# Reading a nanobody interface on glutaredoxin

How does a binder satisfy a surface where acidic, basic and oily side chains lie close together, spread over helices, strands and loops? That is the problem posed by this site on a glutaredoxin from Gammaproteobacteria.

Target sequence: MFDSWFNSPKTSVTEVTRTPEEQARVDAATATLALYQYDSCMFCARVRRAIAALKLDIEIRDVMMNRDHYRDLMTFGGSTTVPCLRIGKDDDPARSEWMYESADIVAYLERRFGAGATG

Starting nanobody: QVKLEESGGGSVQTGGSLRLTCAASGRTSSIYAMGWFRQAPGKEREFVSGIMWFIGITGYADSVKGRFTISRDNAKNTVDLQMNSLKPEDTAIYYCAARSHLAIDTRAEKYAYWGQGTQVTVSS

The two are predicted to dock like this:
Amino acid sequence: MFDSWFNSPKTSVTEVTRTPEEQARVDAATATLALYQYDSCMFCARVRRAIAALKLDIEIRDVMMNRDHYRDLMTFGGSTTVPCLRIGKDDDPARSEWMYESADIVAYLERRFGAGATG
Amino acid sequence: QVKLEESGGGSVQTGGSLRLTCAASGRTSSIYAMGWFRQAPGKEREFVSGIMWFIGITGYADSVKGRFTISRDNAKNTVDLQMNSLKPEDTAIYYCAARSHLAIDTRAEKYAYWGQGTQVTVSS
Repeated sequence: MFDSWFNSPKTSVTEVTRTPEEQARVDAATATLALYQYDSCMFCARVRRAIAALKLDIEIRDVMMNRDHYRDLMTFGGSTTVPCLRIGKDDDPARSEWMYESADIVAYLERRFGAGATG
Repeated sequence: QVKLEESGGGSVQTGGSLRLTCAASGRTSSIYAMGWFRQAPGKEREFVSGIMWFIGITGYADSVKGRFTISRDNAKNTVDLQMNSLKPEDTAIYYCAARSHLAIDTRAEKYAYWGQGTQVTVSS
């Protein structure tokens, strides 16, 4: 769990507090998300910090060392630019939404999962 | 593929200490959180401790908080579990686990990669 989060990375998003039931609903919603990125990318780090601040359980997919992730990003997302958030199930990437630009991704996550959101 | 190997298990008296190490090899770029689980005979596998690989945030089960410390070594690609003030109820097979999600999770089914386990025995 996220209970030891108090020395979190710096981030531009508002940190959240949730009941265990609310967190379970959020975790169910984030099960369909994946962040395509690489570790040294500065814009990717911005998104990773937002994910941590919002206490989101999101899969991270490296595109530099994983040919399958790189190929899927190009094939289904239409660009190899990162960060990119895949919104949708892994087993149907052609029907997933592929959101580019770190600022847009952070805004989306904050709107969907930030303070006052229902998840 | 990701390969996880535990070491450091053994037998110790109540009040003693052990240090477990989990070494990751193979496609380690897939690892974003790691954890330790344990399983005593006849019981379900339970969460012990976890660490968010990139961010360094840690978590602990209530039963081990204050006695166990999880840490990572980026240069060695390892995660350690320092276990102090050991009790007979800590006796179990300890498993290292990893996942490609940013967050640690207390549920074993959320982890994709597992080690073979190392026995820890704490005698009265």

All structures and effects on binding described here come from calculation, not experiment. Each variant is compared with the reference, the best design so far. Mutations are always in the nanobody, and numbering runs sequentially along each chain rather than following an antibody scheme.

## T to I at position 106

T106 in CDR3 has no steady target contact. What happens when its hydroxyl gives way to hydrocarbon?

Result: The variant underperforms in silico. It has no reliable pose, so contacts cannot explain why.

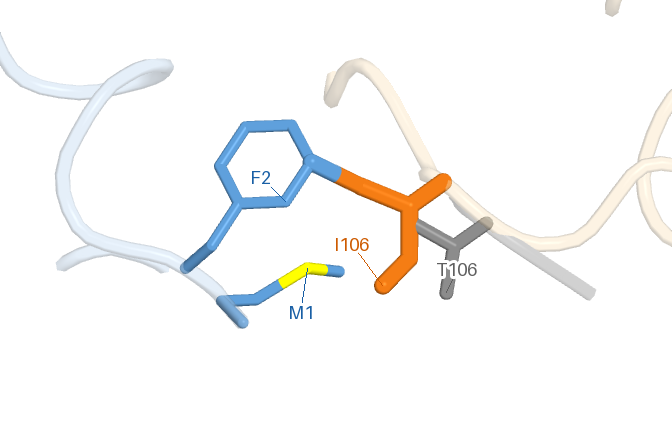
T to I at position 106 near target M1 and F2, with the old side chain gray, the new one orange and target residues blue. The close-ups each come from a single predicted structure, whose polar contacts are dashed; a bond that most other predictions lack is treated as absent in the text.

## M to E at position 52

M52 in CDR2 also makes no lasting contact. How does a negative charge fare here?

Result: This variant is expected to be a weaker binder. Its placement is uncertain and the cause unclear.

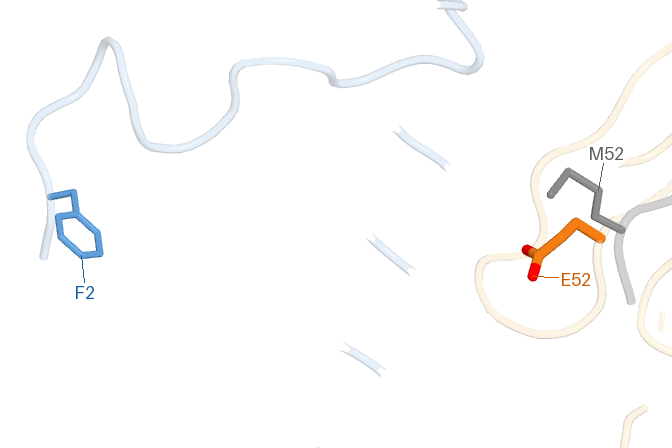
M to E at position 52, with target F2.

## T to A at position 58

T58 in CDR2 does not steadily touch the target. What does trimming it do?

Result: Alanine underperforms in silico, with no dependable pose. Threonine may support the loop's shape, but no contact shows this.

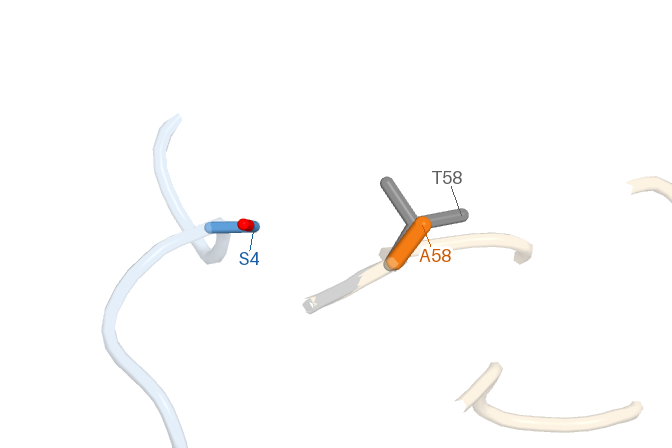
T to A at position 58, overlaid on the reference pose, with target S4.

## R to H at position 27 and R to N at position 99

R27 in CDR1 grazes target N66, while R99 in CDR3 forms a salt bridge with target D57. What follows from replacing both?

Result: A much weaker binder is expected, and the pose is unresolved. Neutral asparagine cannot preserve the salt bridge, a plausible cost, although neither mutation is tested alone.

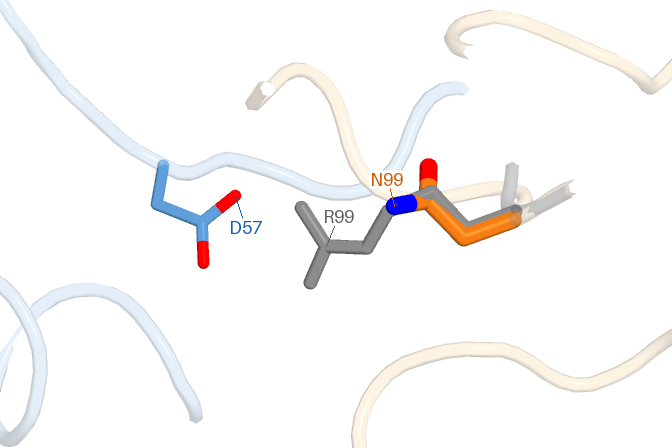
R to N at position 99, overlaid on the reference pose, with target D57.

## Y to D at position 32 and F to L at position 54

Y32 in CDR1 hydrogen-bonds to target Q37 and D39 and rests against I60. F54 in CDR2 lies against target D39. How do smaller side chains compare?

Result: The pair underperforms badly in silico and yields no trustworthy pose. Losing two rings and bringing an acid toward target D39 could both contribute.

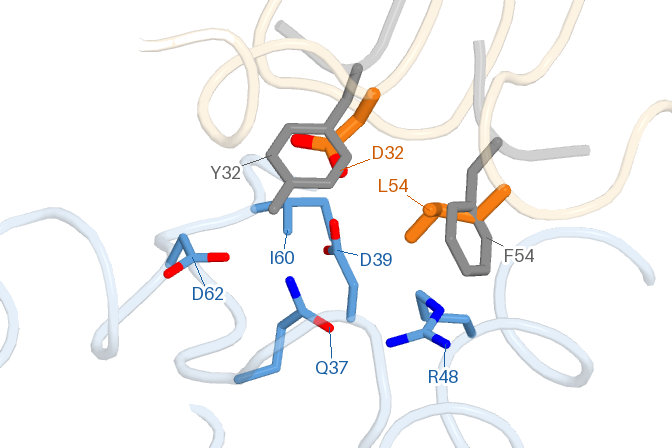
Y to D at position 32 and F to L at position 54, with target Q37, D39, R48, I60 and D62.

## T to D at position 58 and S to N at position 100

T58 has no regular partner, while S100 in CDR3 shares a backbone hydrogen bond with target I60. What do these polar replacements do?

Result: The variant is expected to bind far more weakly, with no settled pose. A larger residue at 100 might disturb the backbone pairing, but the mutation at 58 could also be responsible.

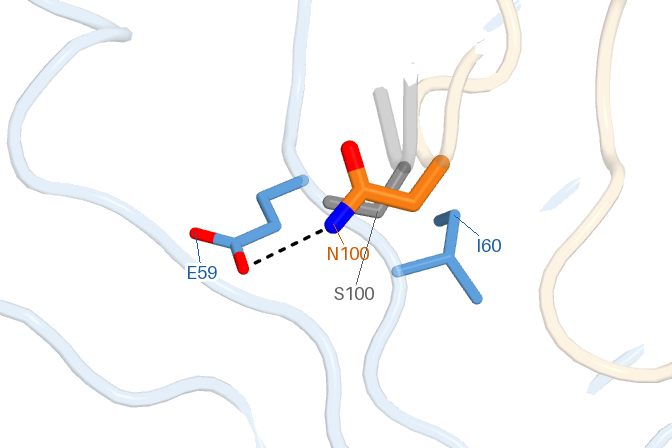
S to N at position 100, with target E59 and I60.

## I to D at position 55

I55 in CDR2 lightly brushes target R48 and A52. How does an acid fare near that arginine?

Result: It underperforms by a wide margin in silico. No convincing pose emerges. Perhaps shedding water around the carboxylate costs more than any attraction repays.

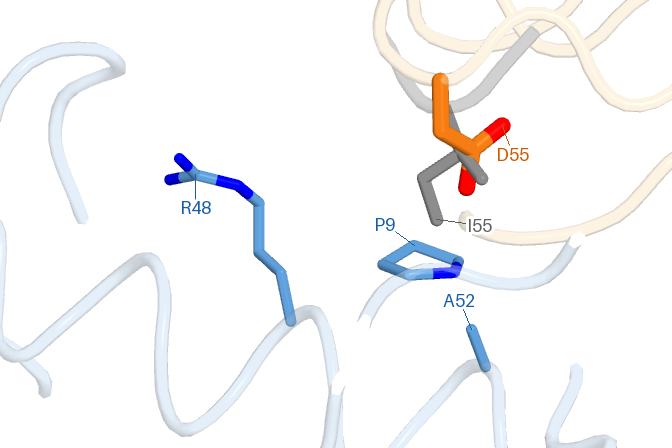
I to D at position 55, overlaid on the reference pose, with target P9, R48 and A52.

## L to I at position 102 and A to F at position 103

In CDR3, L102 nestles against target R48, I51 and I60 and forms a backbone hydrogen bond with I58. A103 just reaches target L56 and D57. What comes of reshaping this nonpolar pair?

Result: The variant outperforms in silico and becomes the reference. I102 keeps the packing partners but loses the backbone bond, and binder Y32 loses its bond to target D39. F103 now contacts target F6, A52, K55 and L56. Extra buried nonpolar surface probably outweighs the losses, though the mutations' shares cannot be separated.

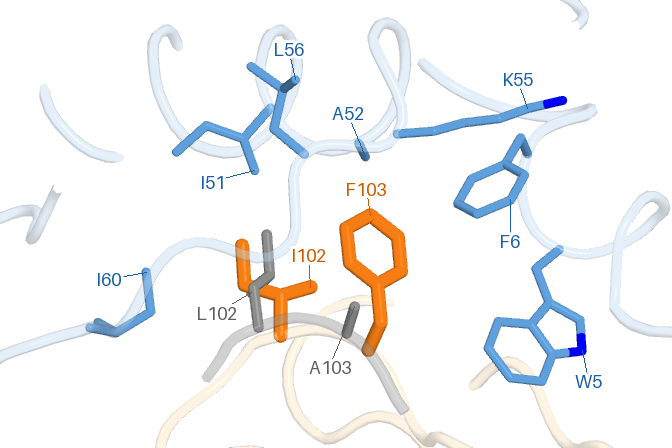
L to I at position 102 and A to F at position 103, with target W5, F6, I51, A52, K55, L56 and I60.

## D to R at position 105

D105 in CDR3 sits close to target D57, another acid. What does reversing its charge do?

Result: This variant is expected to be a much stronger binder and is carried forward. R105 forms salt bridges with target D27 and D57, the pose shifts, and binder I57 gains packing against target F6 and S8. Turning repulsion into attraction is the likely explanation.

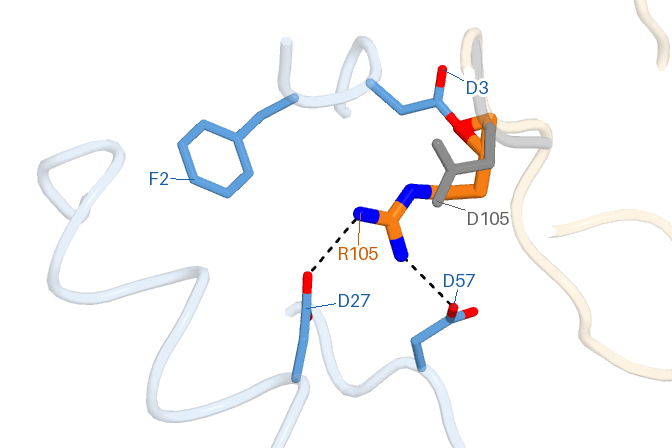
D to R at position 105, with target F2, D3, D27 and D57.

## R to Y at position 107

R107 in CDR3 makes only glancing contact with target M1. How does a neutral ring compare?

Result: Tyrosine underperforms heavily in silico, leaving the pose in doubt. The faint original contact does not explain this, but positive charge may matter near the target's acids.

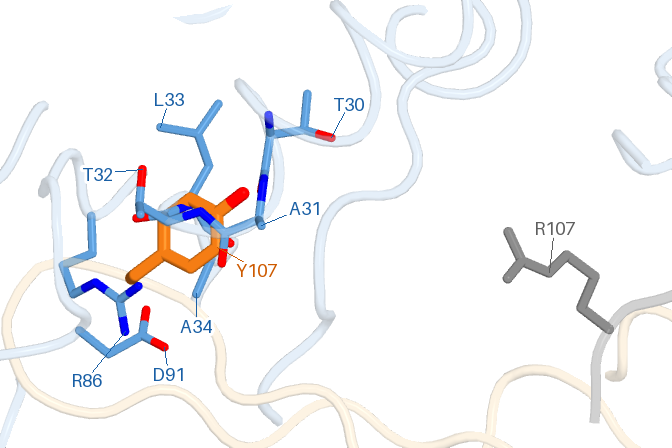
R to Y at position 107, overlaid on the reference pose, with target T30 to A34, R86 and D91.

## F to T at position 103 and R to Y at position 107

F103 now lies against target W5, I51, A52, K55, L56 and D57, while R107 skims M1. What happens when both change?

Result: The expectation is a far weaker binder. T103 trades broad packing for a hydrogen bond to target D57, and Y107 finds no steady partner. Binder R27, F54 and I57 also lose contacts. The missing ring plausibly hurts, but the mutation at 107 is already costly alone.

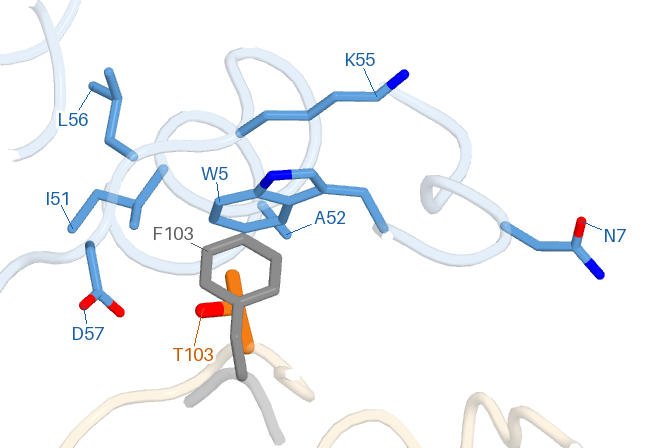
F to T at position 103, with target W5, I51, A52, K55, L56 and D57.

## S to Y at position 30

S30 in CDR1 scarcely reaches target N66. What does a longer side chain do?

Result: In silico, the variant underperforms substantially. Y30 hydrogen-bonds to and packs against target N66, but binder R27, S29 and I57 lose packing on target N66, D62 and S8, respectively. The bulky ring seems to gain its contact at the expense of others.

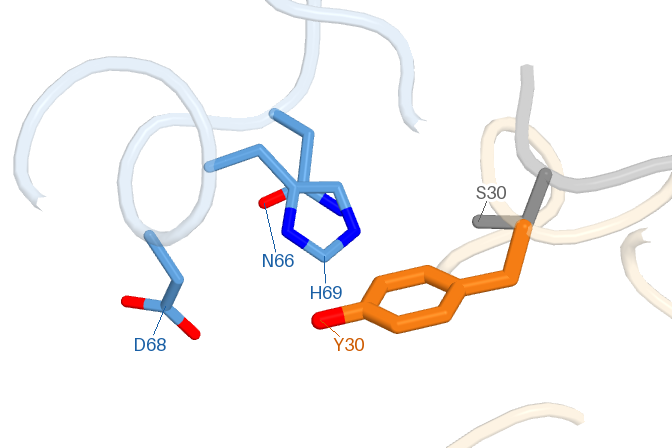
S to Y at position 30, with target N66, D68 and H69.

## S to M at position 100 and T to L at position 106

S100 pairs through its backbone with target I60, and T106 now brushes target M1, F2 and D3. How do larger, oilier residues fare?

Result: This variant is expected to be a far weaker binder and lacks a credible pose. Both positions may prefer small polar residues, consistent with earlier variants, but blame cannot be divided.

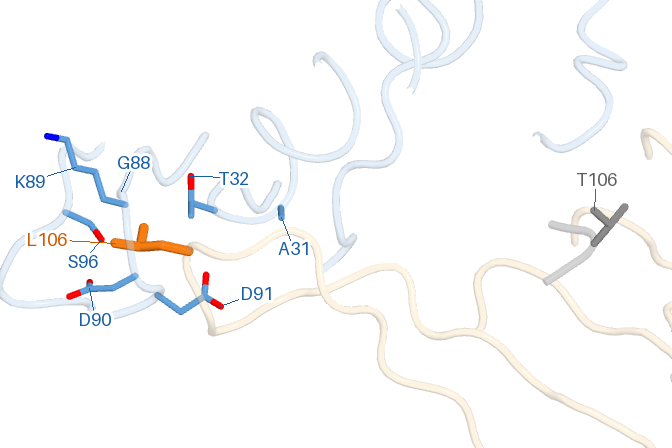
T to L at position 106, overlaid on the reference pose, with target A31, T32, G88 to D91 and S96.

## Y to A at position 32 and I to E at position 55

Y32 hydrogen-bonds to target Q37 and leans on I60, while I55 grazes target S8 and A52. What is the combined effect?

Result: The pair underperforms in silico. A32 keeps the I60 contact but loses the hydrogen bond, and E55 only skims target R48, R49 and A52. Elsewhere, binder I102 and F103 gain backbone hydrogen bonds and F54 gains packing, while R27 and F103 lose some. The lost tyrosine bond and an unpaired acid are both plausible causes.

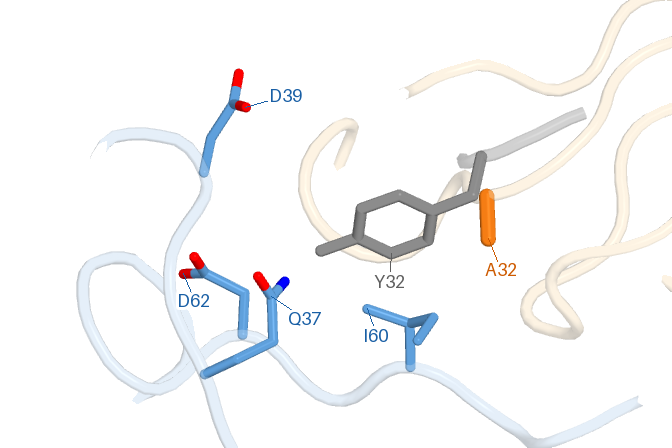
Y to A at position 32, with target Q37, D39, I60 and D62.

## M to E at position 52

In the current reference, M52 rests against target F6. How does glutamate fare in this setting?

Result: The variant outperforms in silico and becomes the reference. E52 has no steady target contact. Binder framework residue F47 takes up packing on target F6 as binder I57 lets go, and T106 packs on target S4 and hydrogen-bonds to its backbone. Since the same mutation underperforms in the starting design, the benefit seems indirect and dependent on the altered CDR3.

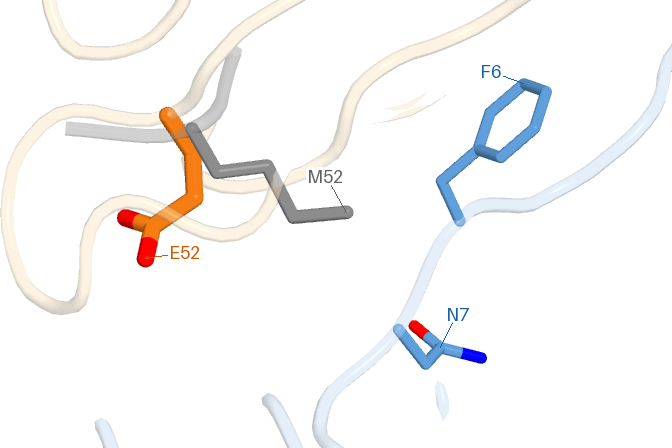
M to E at position 52, with target F6 and N7.

## The resulting design

The best design carries M to E at position 52, L to I at 102, A to F at 103 and D to R at 105. It is expected to be a much stronger binder than the start, and its interface is predicted with confidence.

Final sequence: QVKLEESGGGSVQTGGSLRLTCAASGRTSSIYAMGWFRQAPGKEREFVSGIEWFIGITGYADSVKGRFTISRDNAKNTVDLQMNSLKPEDTAIYYCAARSHIFIRTRAEKYAYWGQGTQVTVSS

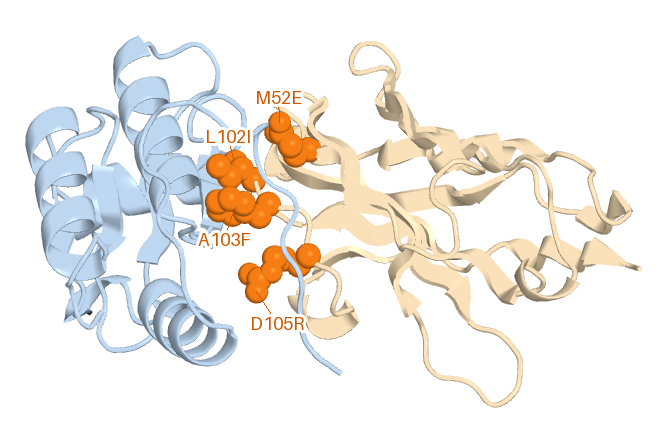
The final complex, with the target pale blue, the binder pale orange and side chains that differ from the start as orange spheres.

## What this target wants

The predictions favor an interface centered on CDR3. Binder R99 and R105 supply positive charge to target D57, with R105 also reaching D3 and D27. Nonpolar I102 and aromatic F103 cover the patch around target I51, A52, L56 and I60. Small S100 pairs with the target backbone, while polar T106 and basic R107 engage the N-terminal loop. Outside CDR3, they favor keeping Y32 for hydrogen bonds to target Q37 and D39, with F54 alongside.

They disfavor an acid at binder position 55 or 105, tyrosine at 30 or 107, and oily replacements at 106. Glutamate at 52 is favored only in the design with the remodelled CDR3, so even a position with little direct contact needs judging in context.